The binder covered a mostly helical face of a DUF2695 domain-containing protein from Gammaproteobacteria, where a hydrophobic patch lay beside a cluster of acidic side chains. All structures and outcomes here were computed from models of the interface, not measured in the lab.

Target sequence: MASKEEKRRRAALVQAIVAEDTKKAIEEMPISLVHLGQLFDHLDEQVENGCDHTPRITTAFLTSNNLSHDSILPWLQEQGGFCDCEILANVEEIWESEISKNT

Starting minibinder, 71 residues: QNELEILIFIYEAIRRAYRRYLRALREARGGSVSDHEAEEVLEIALEELGSRLSPEMREIMRRFILEEFRQ

Here is the predicted structure of the unmutated complex.
């Protein structure tokens, strides 16, 4: 059986691989991490007024920040963000979990 | 660089979680939440989202968030 020291070394190696994969995923995003966080803050405030089951608030945010609709909206949809409330419910959780656990 | 952006993202995530937990607790308590209860829900958010942060960084974030919501 593997020793405690060997198990720790293997876990550290796996974590290093996962951390590198997370950094690559952040680099490949069509939106910066700064703008993504700002989007989540904006949605957190605005969705209290209700969601019309479109990404209307998100789209306005992208326009206001001169961000690409054509690359960012499909990226959000791939992660279950088809409307403003789904972006908060699904996309926010995915990235908060990924980043907090693996960086 | 990327490290600072990651820290800011985590800080904002903790702050959003805290705000949501406070609102839920306030509704469960009929509108009022003690300072102790508020500190307890912030610790939950810090444990959920800040588990990889140094103790020093968690204390800094705790202070900033509590100060913001006291006003």
């Amino acid at each position: 059986m593997a020793s405690k020291e060997e198990k720790r070394r293997r876990a550290a190696l796996v974590q290093a691989i996962v951390a590198e994969d997370t950094k690559k995923a952040i680099e490949e995003m069509p939106i910066s991490l700064v703008h993504l966080g700002q989007l989540f803050d904006h949605l957190d405030e605005q969705v209290e007024n209700g969601c019309d089951h479109t990404p209307r608030i998100t789209t306005a945010f992208l326009t206001s920040n001169n961000l690409s609709h054509d690359s960012i909206l499909p990226w959000l949809q791939e992660q279950g963000g088809f409307c403003d409330c789904e972006i908060l419910a699904n996309v926010e959780e995915i990235w908060e979990s990924e980043i907090s656990k693996n960086t | 660089q990327n490290e600072l952006e990651i820290l800011i993202f985590i800080y904002e995530a903790i702050r959003r979680a805290y705000r949501r937990y406070l609102r839920a607790l306030r509704e469960a308590r009929g509108g009022s939440v003690s300072d102790h209860e508020a500190e307890e829900v912030l610790e939950i958010a810090l444990e959920e989202l800040g588990s990889r942060l140094s103790p020093e960084m968690r204390e800094i974030m705790r202070r900033f968030i509590l100060e913001e919501f006291r006003q």

The binder's first helix lay across this face, with Ile6, Phe9 and Ile10 on the hydrophobic side and Arg16, Arg19, Arg20 and Arg23 toward the acids. Each variant was made from the current lead, initially this design, and compared with it.

## Variant 1: position 49

The replacement p.Leu49Ala sent computed binding sharply down. In the binder's second helix, leucine had only grazed target Glu96 and Ser100, and alanine made no stable contact. Binder Ile6 and Arg52 also lost their contacts with target Thr103, so the larger side chain may have helped position its surroundings.

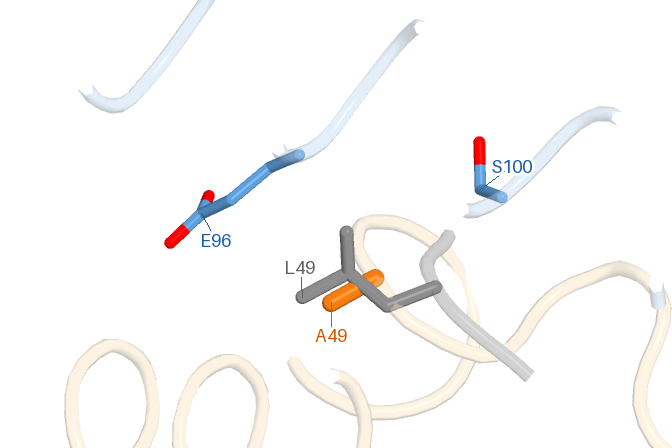
Binder p.Leu49Ala, with the old side chain gray, the new one orange, and target Glu96 and Ser100 blue. Only one of the repeated predictions is pictured each time, with dashes for its possible hydrogen bonds; the description keeps to bonds found in a majority of the models.

## Variant 2: position 52

With p.Arg52Leu, predicted affinity was much lower. This loop arginine had rested against target Lys101 and hydrogen-bonded to the backbone of target Thr103. Leucine's side chain cannot form that bond, and the binder could no longer be placed reliably.

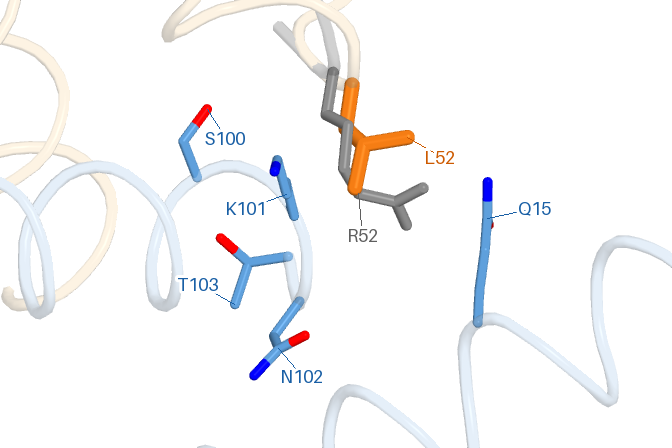
Binder p.Arg52Leu with target Ser100, Lys101, Asn102 and Thr103.

## Variant 3: positions 6 and 19

Together, p.Ile6Tyr and p.Arg19His were predicted to weaken binding greatly. Binder Ile6 had touched target Ile26 and Thr103, while Arg19 had formed salt bridges with target Asp44 and Glu48. The new placement was uncertain, and either the added bulk or the lost charge could have been responsible.

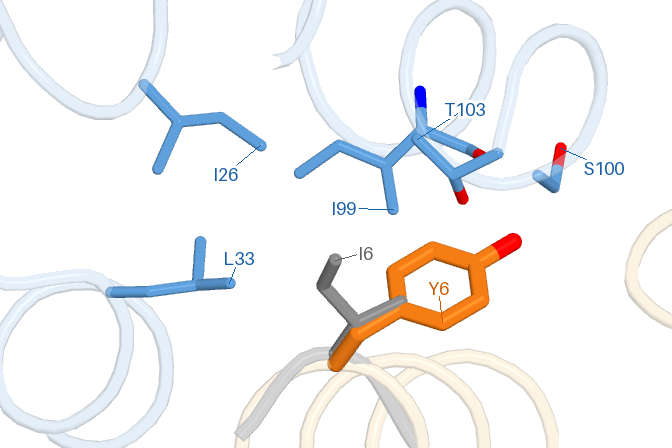
Binder p.Ile6Tyr, overlaid on the earlier pose, with target Ile26, Leu33, Ile99 and Thr103.

## Variant 4: positions 2 and 20

Combining p.Asn2Asp with p.Arg20Ala drove computed binding far down. Binder Asn2 had only brushed target Glu27, whereas Arg20 had paired with target Asp44 and Glu92. Losing those salt bridges was a plausible cause, but the complex was poorly defined and neither replacement was tested alone.

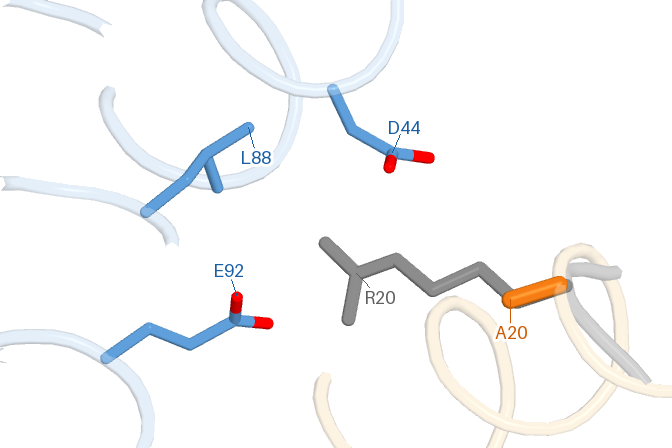
Binder p.Arg20Ala, overlaid on the earlier pose, with target Asp44, Leu88 and Glu92.

## Variant 5: position 6

On its own, p.Ile6Phe gave much lower predicted affinity. No dependable arrangement emerged, perhaps because an aromatic ring was too large for the space isoleucine had occupied by target Ile26 and Thr103.

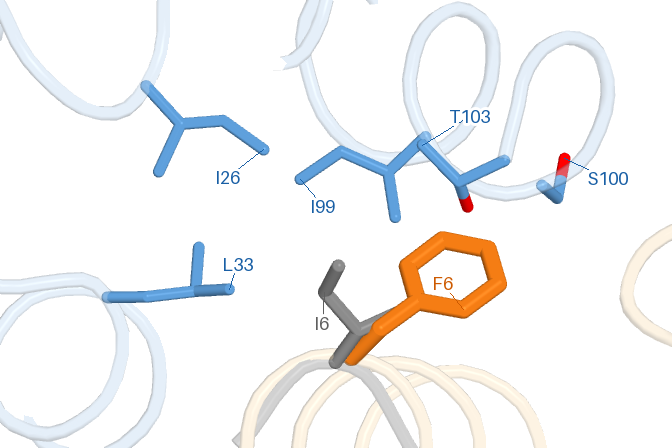
Binder p.Ile6Phe, overlaid on the earlier pose, with target Ile26, Leu33, Ile99 and Thr103.

## Variant 6: position 6

The replacement p.Ile6Leu was predicted to weaken binding severely, leaving the binder's position in doubt. Leucine matches isoleucine in size but branches farther from the backbone, suggesting that the fit against target Ile26 and Thr103 depended on shape as well as volume.

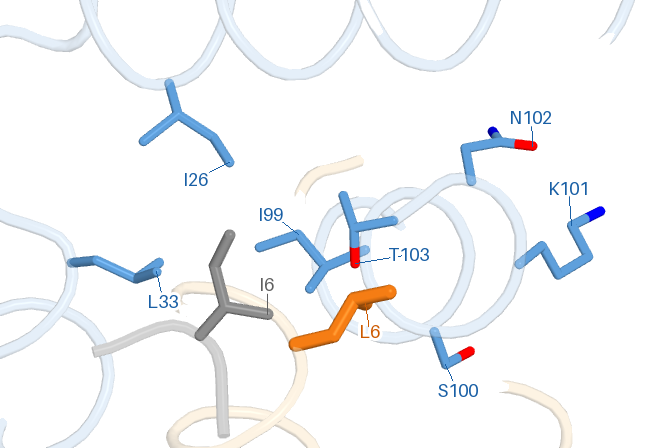
Binder p.Ile6Leu, overlaid on the earlier pose, with target Ile26, Leu33, Ile99 and Thr103.

## Variant 7: position 13

After p.Ala13Tyr, computed binding went steeply down. Alanine had sat against target Glu96, midway along the binder's contact helix. Tyrosine probably lacked room there, although the model was too uncertain to show a clash.

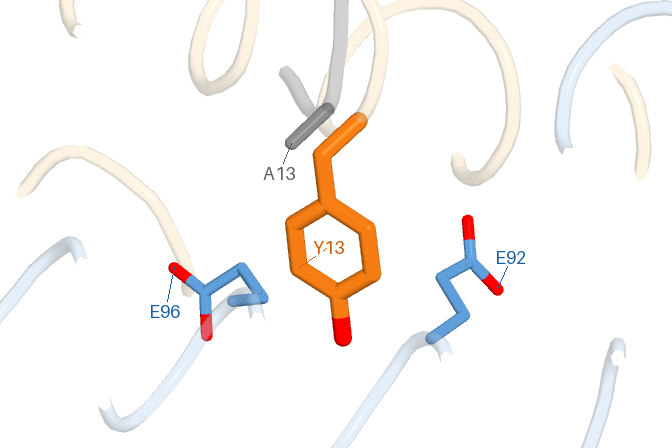
Binder p.Ala13Tyr with target Glu92 and Glu96.

## Variant 8: positions 5 and 49

With p.Glu5Asp and p.Leu49Lys, predicted affinity was higher, and this variant became the current lead. Binder Asp5 kept glutamate's contact with target Val34. Lys49 went beyond leucine's glancing contact, lying against target Glu96 and forming salt bridges with it and Glu93.

The binder's loop also shifted: Arg52 left target Lys101 and Thr103 for Ser100 and the Ile99 backbone, and binder Ser51 hydrogen-bonded to the target's Ser100 backbone. A positive charge beside acids offered the likeliest explanation, but neither replacement was isolated.

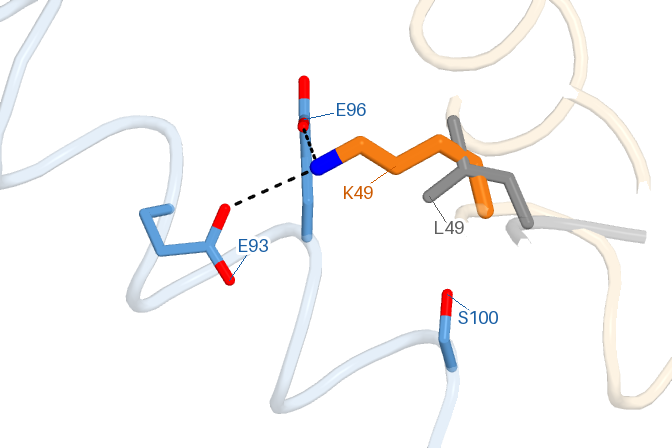
Binder p.Leu49Lys with target Glu93, Glu96 and Ser100.

## Variant 9: position 19

Introducing p.Arg19Lys left computed binding essentially unchanged, and it was not carried forward. Lysine kept arginine's salt bridge with target Asp44 but lost the one with Glu48, while binder Arg16 gained a hydrogen bond to the target's Gly37 backbone. The Glu48 pairing therefore looked dispensable.

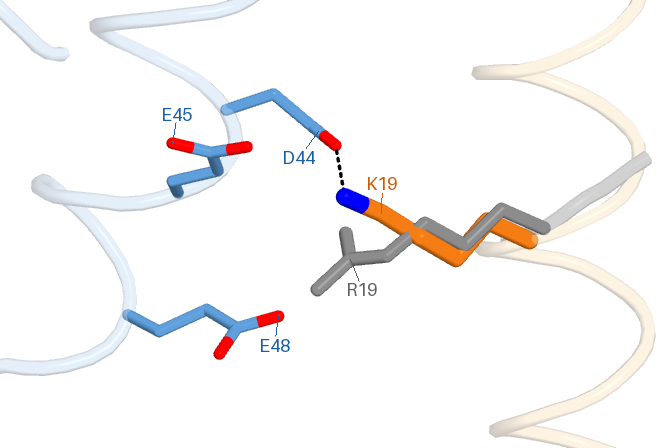
Binder p.Arg19Lys with target Asp44, Glu45 and Glu48.

## Variant 10: position 9

For p.Phe9His, predicted affinity was far lower. Phenylalanine had nestled among target Leu33, Leu36, Gly37, Phe40, Trp95, Glu96 and Ile99. The smaller, polar histidine presumably suited this largely hydrophobic pocket poorly, and no trustworthy complex was obtained.

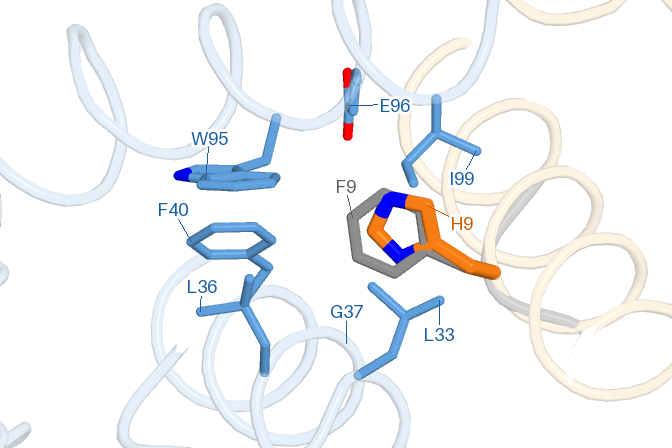
Binder p.Phe9His, overlaid on the earlier pose, with target Leu33, Leu36, Phe40, Trp95 and Ile99.

## Variant 11: positions 10 and 20

Pairing p.Ile10Ser with p.Arg20Gln was predicted to weaken binding greatly and left the docking unresolved. Serine removed the hydrophobic bulk that had met target Ile99, and glutamine removed the charge facing target Asp44 and Glu92. Their effects could not be separated.

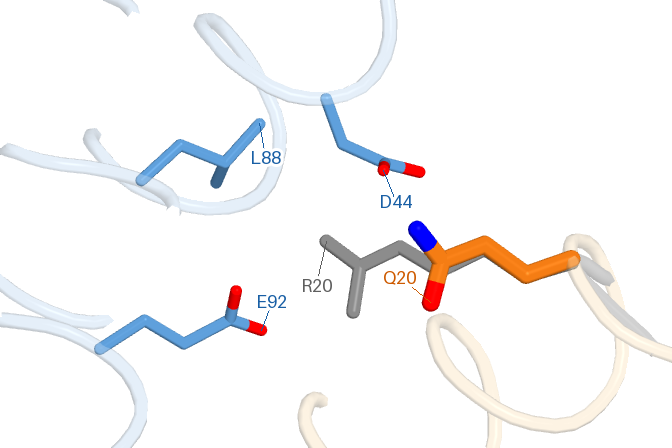
Binder p.Arg20Gln, overlaid on the earlier pose, with target Asp44, Leu88 and Glu92.

## Variant 12: position 19

With p.Arg19Asn, computed binding went down. The short, neutral asparagine lost the salt bridges with target Asp44 and Glu48, scarcely reaching the former, and the binder's loop contacts moved toward target Lys101. Since lysine had been tolerated, a long, positive side chain reaching Asp44 seemed to be what mattered.

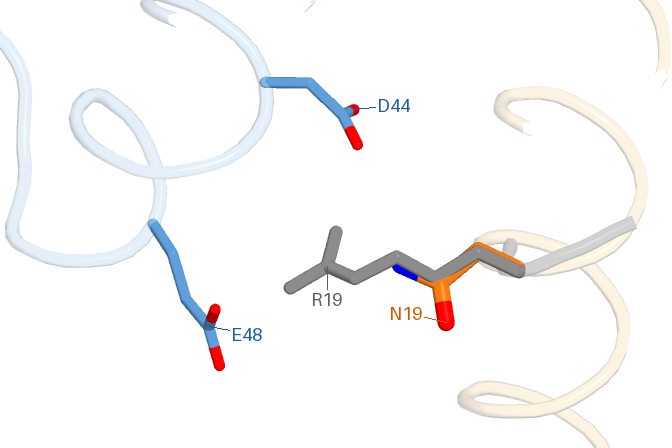
Binder p.Arg19Asn with target Asp44 and Glu48.

## Variant 13: positions 13 and 51

The combination of p.Ala13Thr and p.Ser51Thr gave much lower predicted affinity. Like alanine, binder Thr13 touched target Glu96, but binder Phe9 and Arg16 lost their contacts with that glutamate, and Lys49 lost its bridge to target Glu93. In the loop, Thr51 gave up serine's hydrogen bonds to target Ser100 and Asn102. Crowding around Glu96, a looser loop, or both may have been the cause.

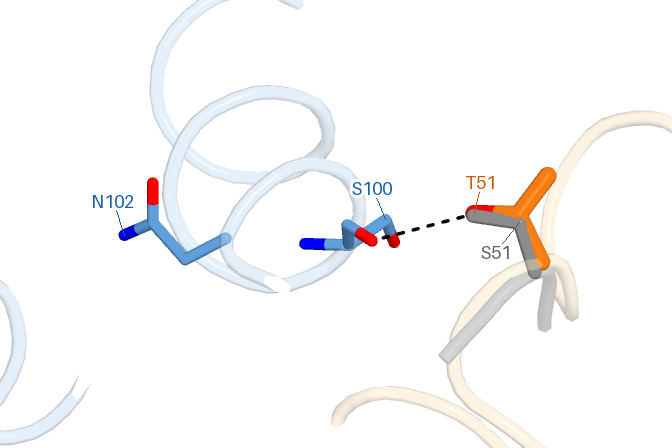
Binder p.Ser51Thr with target Ser100 and Asn102.

## Variant 14: positions 51 and 52

With p.Ser51Thr and p.Arg52Glu, computed binding stayed about level, and the current lead was retained. Binder Thr51 again lost serine's hydrogen bonds, while Glu52 traded arginine's contacts with target Ile99 and Ser100 for Thr103. New contacts may have compensated, as binder Ile6 reached target Ile99 and binder Ile10 reached target Ser100 and Thr103. This cast suspicion on p.Ala13Thr in the previous variant, without proving the case.

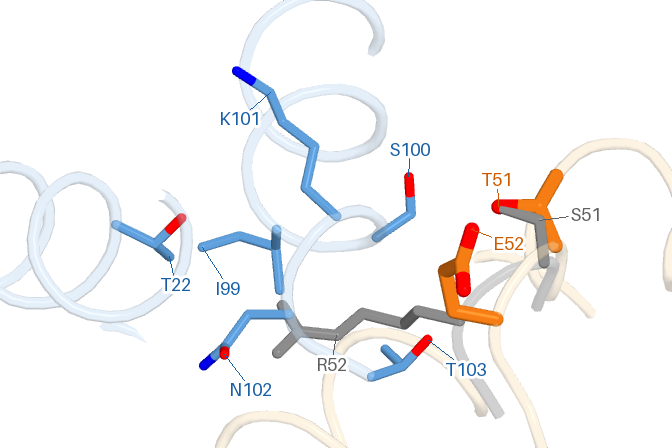
Binder p.Ser51Thr and p.Arg52Glu with target Ile99, Ser100, Asn102 and Thr103.

## Variant 15: position 12

The replacement p.Glu12Met was predicted to strengthen binding and joined the current lead. Glutamate had touched target Gly37 while holding its negative charge near target Asp41. Methionine kept the Gly37 contact and extended to target Val34 and Gln38, probably both relieving repulsion and improving packing.

Nearby, binder Ile8 met target Val34, and binder Arg16 hydrogen-bonded to the Gly37 backbone. The gain came despite the loss of some loop hydrogen bonds and of the salt bridge between binder Arg23 and target Glu48.

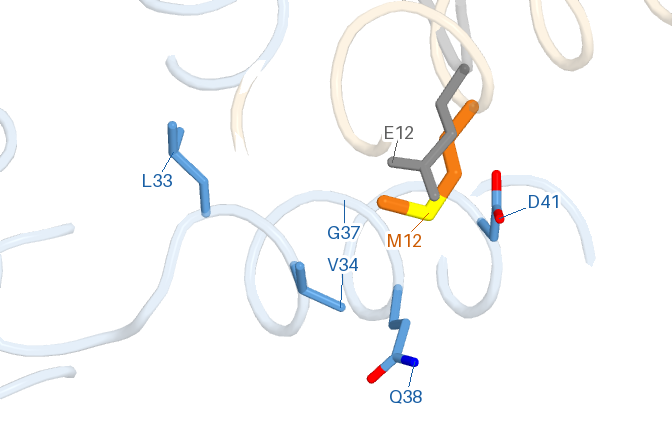
Binder p.Glu12Met with target Val34, Gly37, Gln38 and Asp41.

## Variant 16: position 16

Following p.Arg16Leu, computed binding went far down. Arginine had lain along target Phe40 and Asp44, bonded to the Gly37 backbone, and formed salt bridges with Asp41, Glu92 and Glu96. Leucine could supply none of those polar interactions, which likely explained why the binder found no clear position.

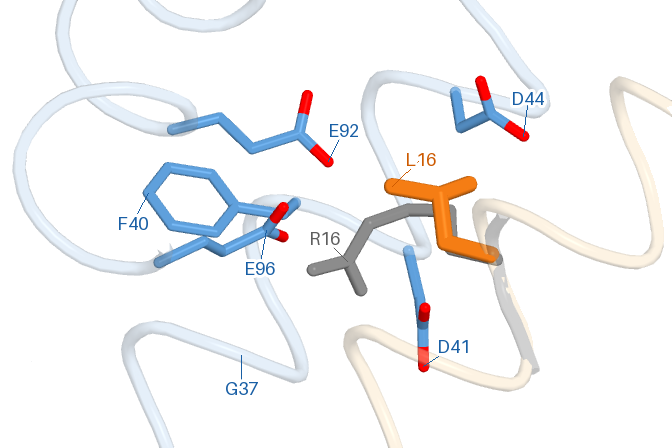
Binder p.Arg16Leu, overlaid on the earlier pose, with target Gly37, Phe40, Asp41, Asp44, Glu92 and Glu96.

## What the predictions favored

The best design was variant 15, carrying p.Glu5Asp, p.Glu12Met and p.Leu49Lys. Its predicted affinity was much higher than the starting design's, and its interface was modelled with confidence.

Final sequence: QNELDILIFIYMAIRRAYRRYLRALREARGGSVSDHEAEEVLEIALEEKGSRLSPEMREIMRRFILEEFRQ

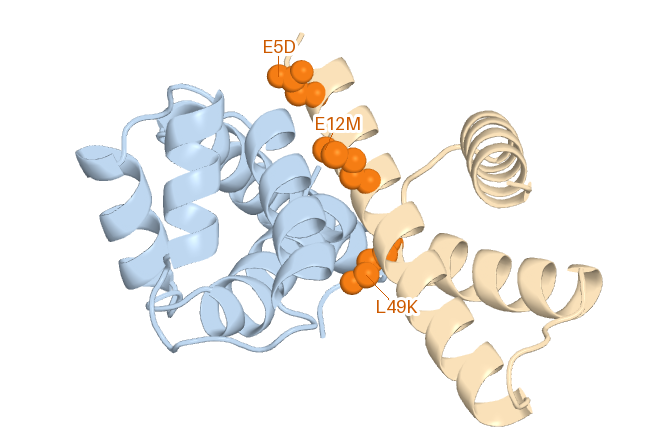
The final complex, with the target pale blue, the binder pale orange, and side chains that differ from the start as orange spheres.

The predictions favored a binder helix that matched both halves of the site. On the hydrophobic side, that meant Phe9 in the pocket, isoleucine specifically at position 6, and probably a nonpolar residue at 10. On the acidic side, it meant Arg16, arginine or lysine at 19, and probably Arg20 and the second helix's Lys49, although the evidence for those two came from paired replacements. Between the halves, methionine was preferred to glutamate at binder position 12, and a small alanine at 13.

The changes to avoid were polarity at binder position 9, altered shape at 6, bulk at 13, a negative charge beside target Asp41, and loss of the positive charges facing the acidic cluster. The binder's loop appeared to depend on context: Leu52 fared badly in the starting design, whereas Glu52 with Thr51 was tolerated later.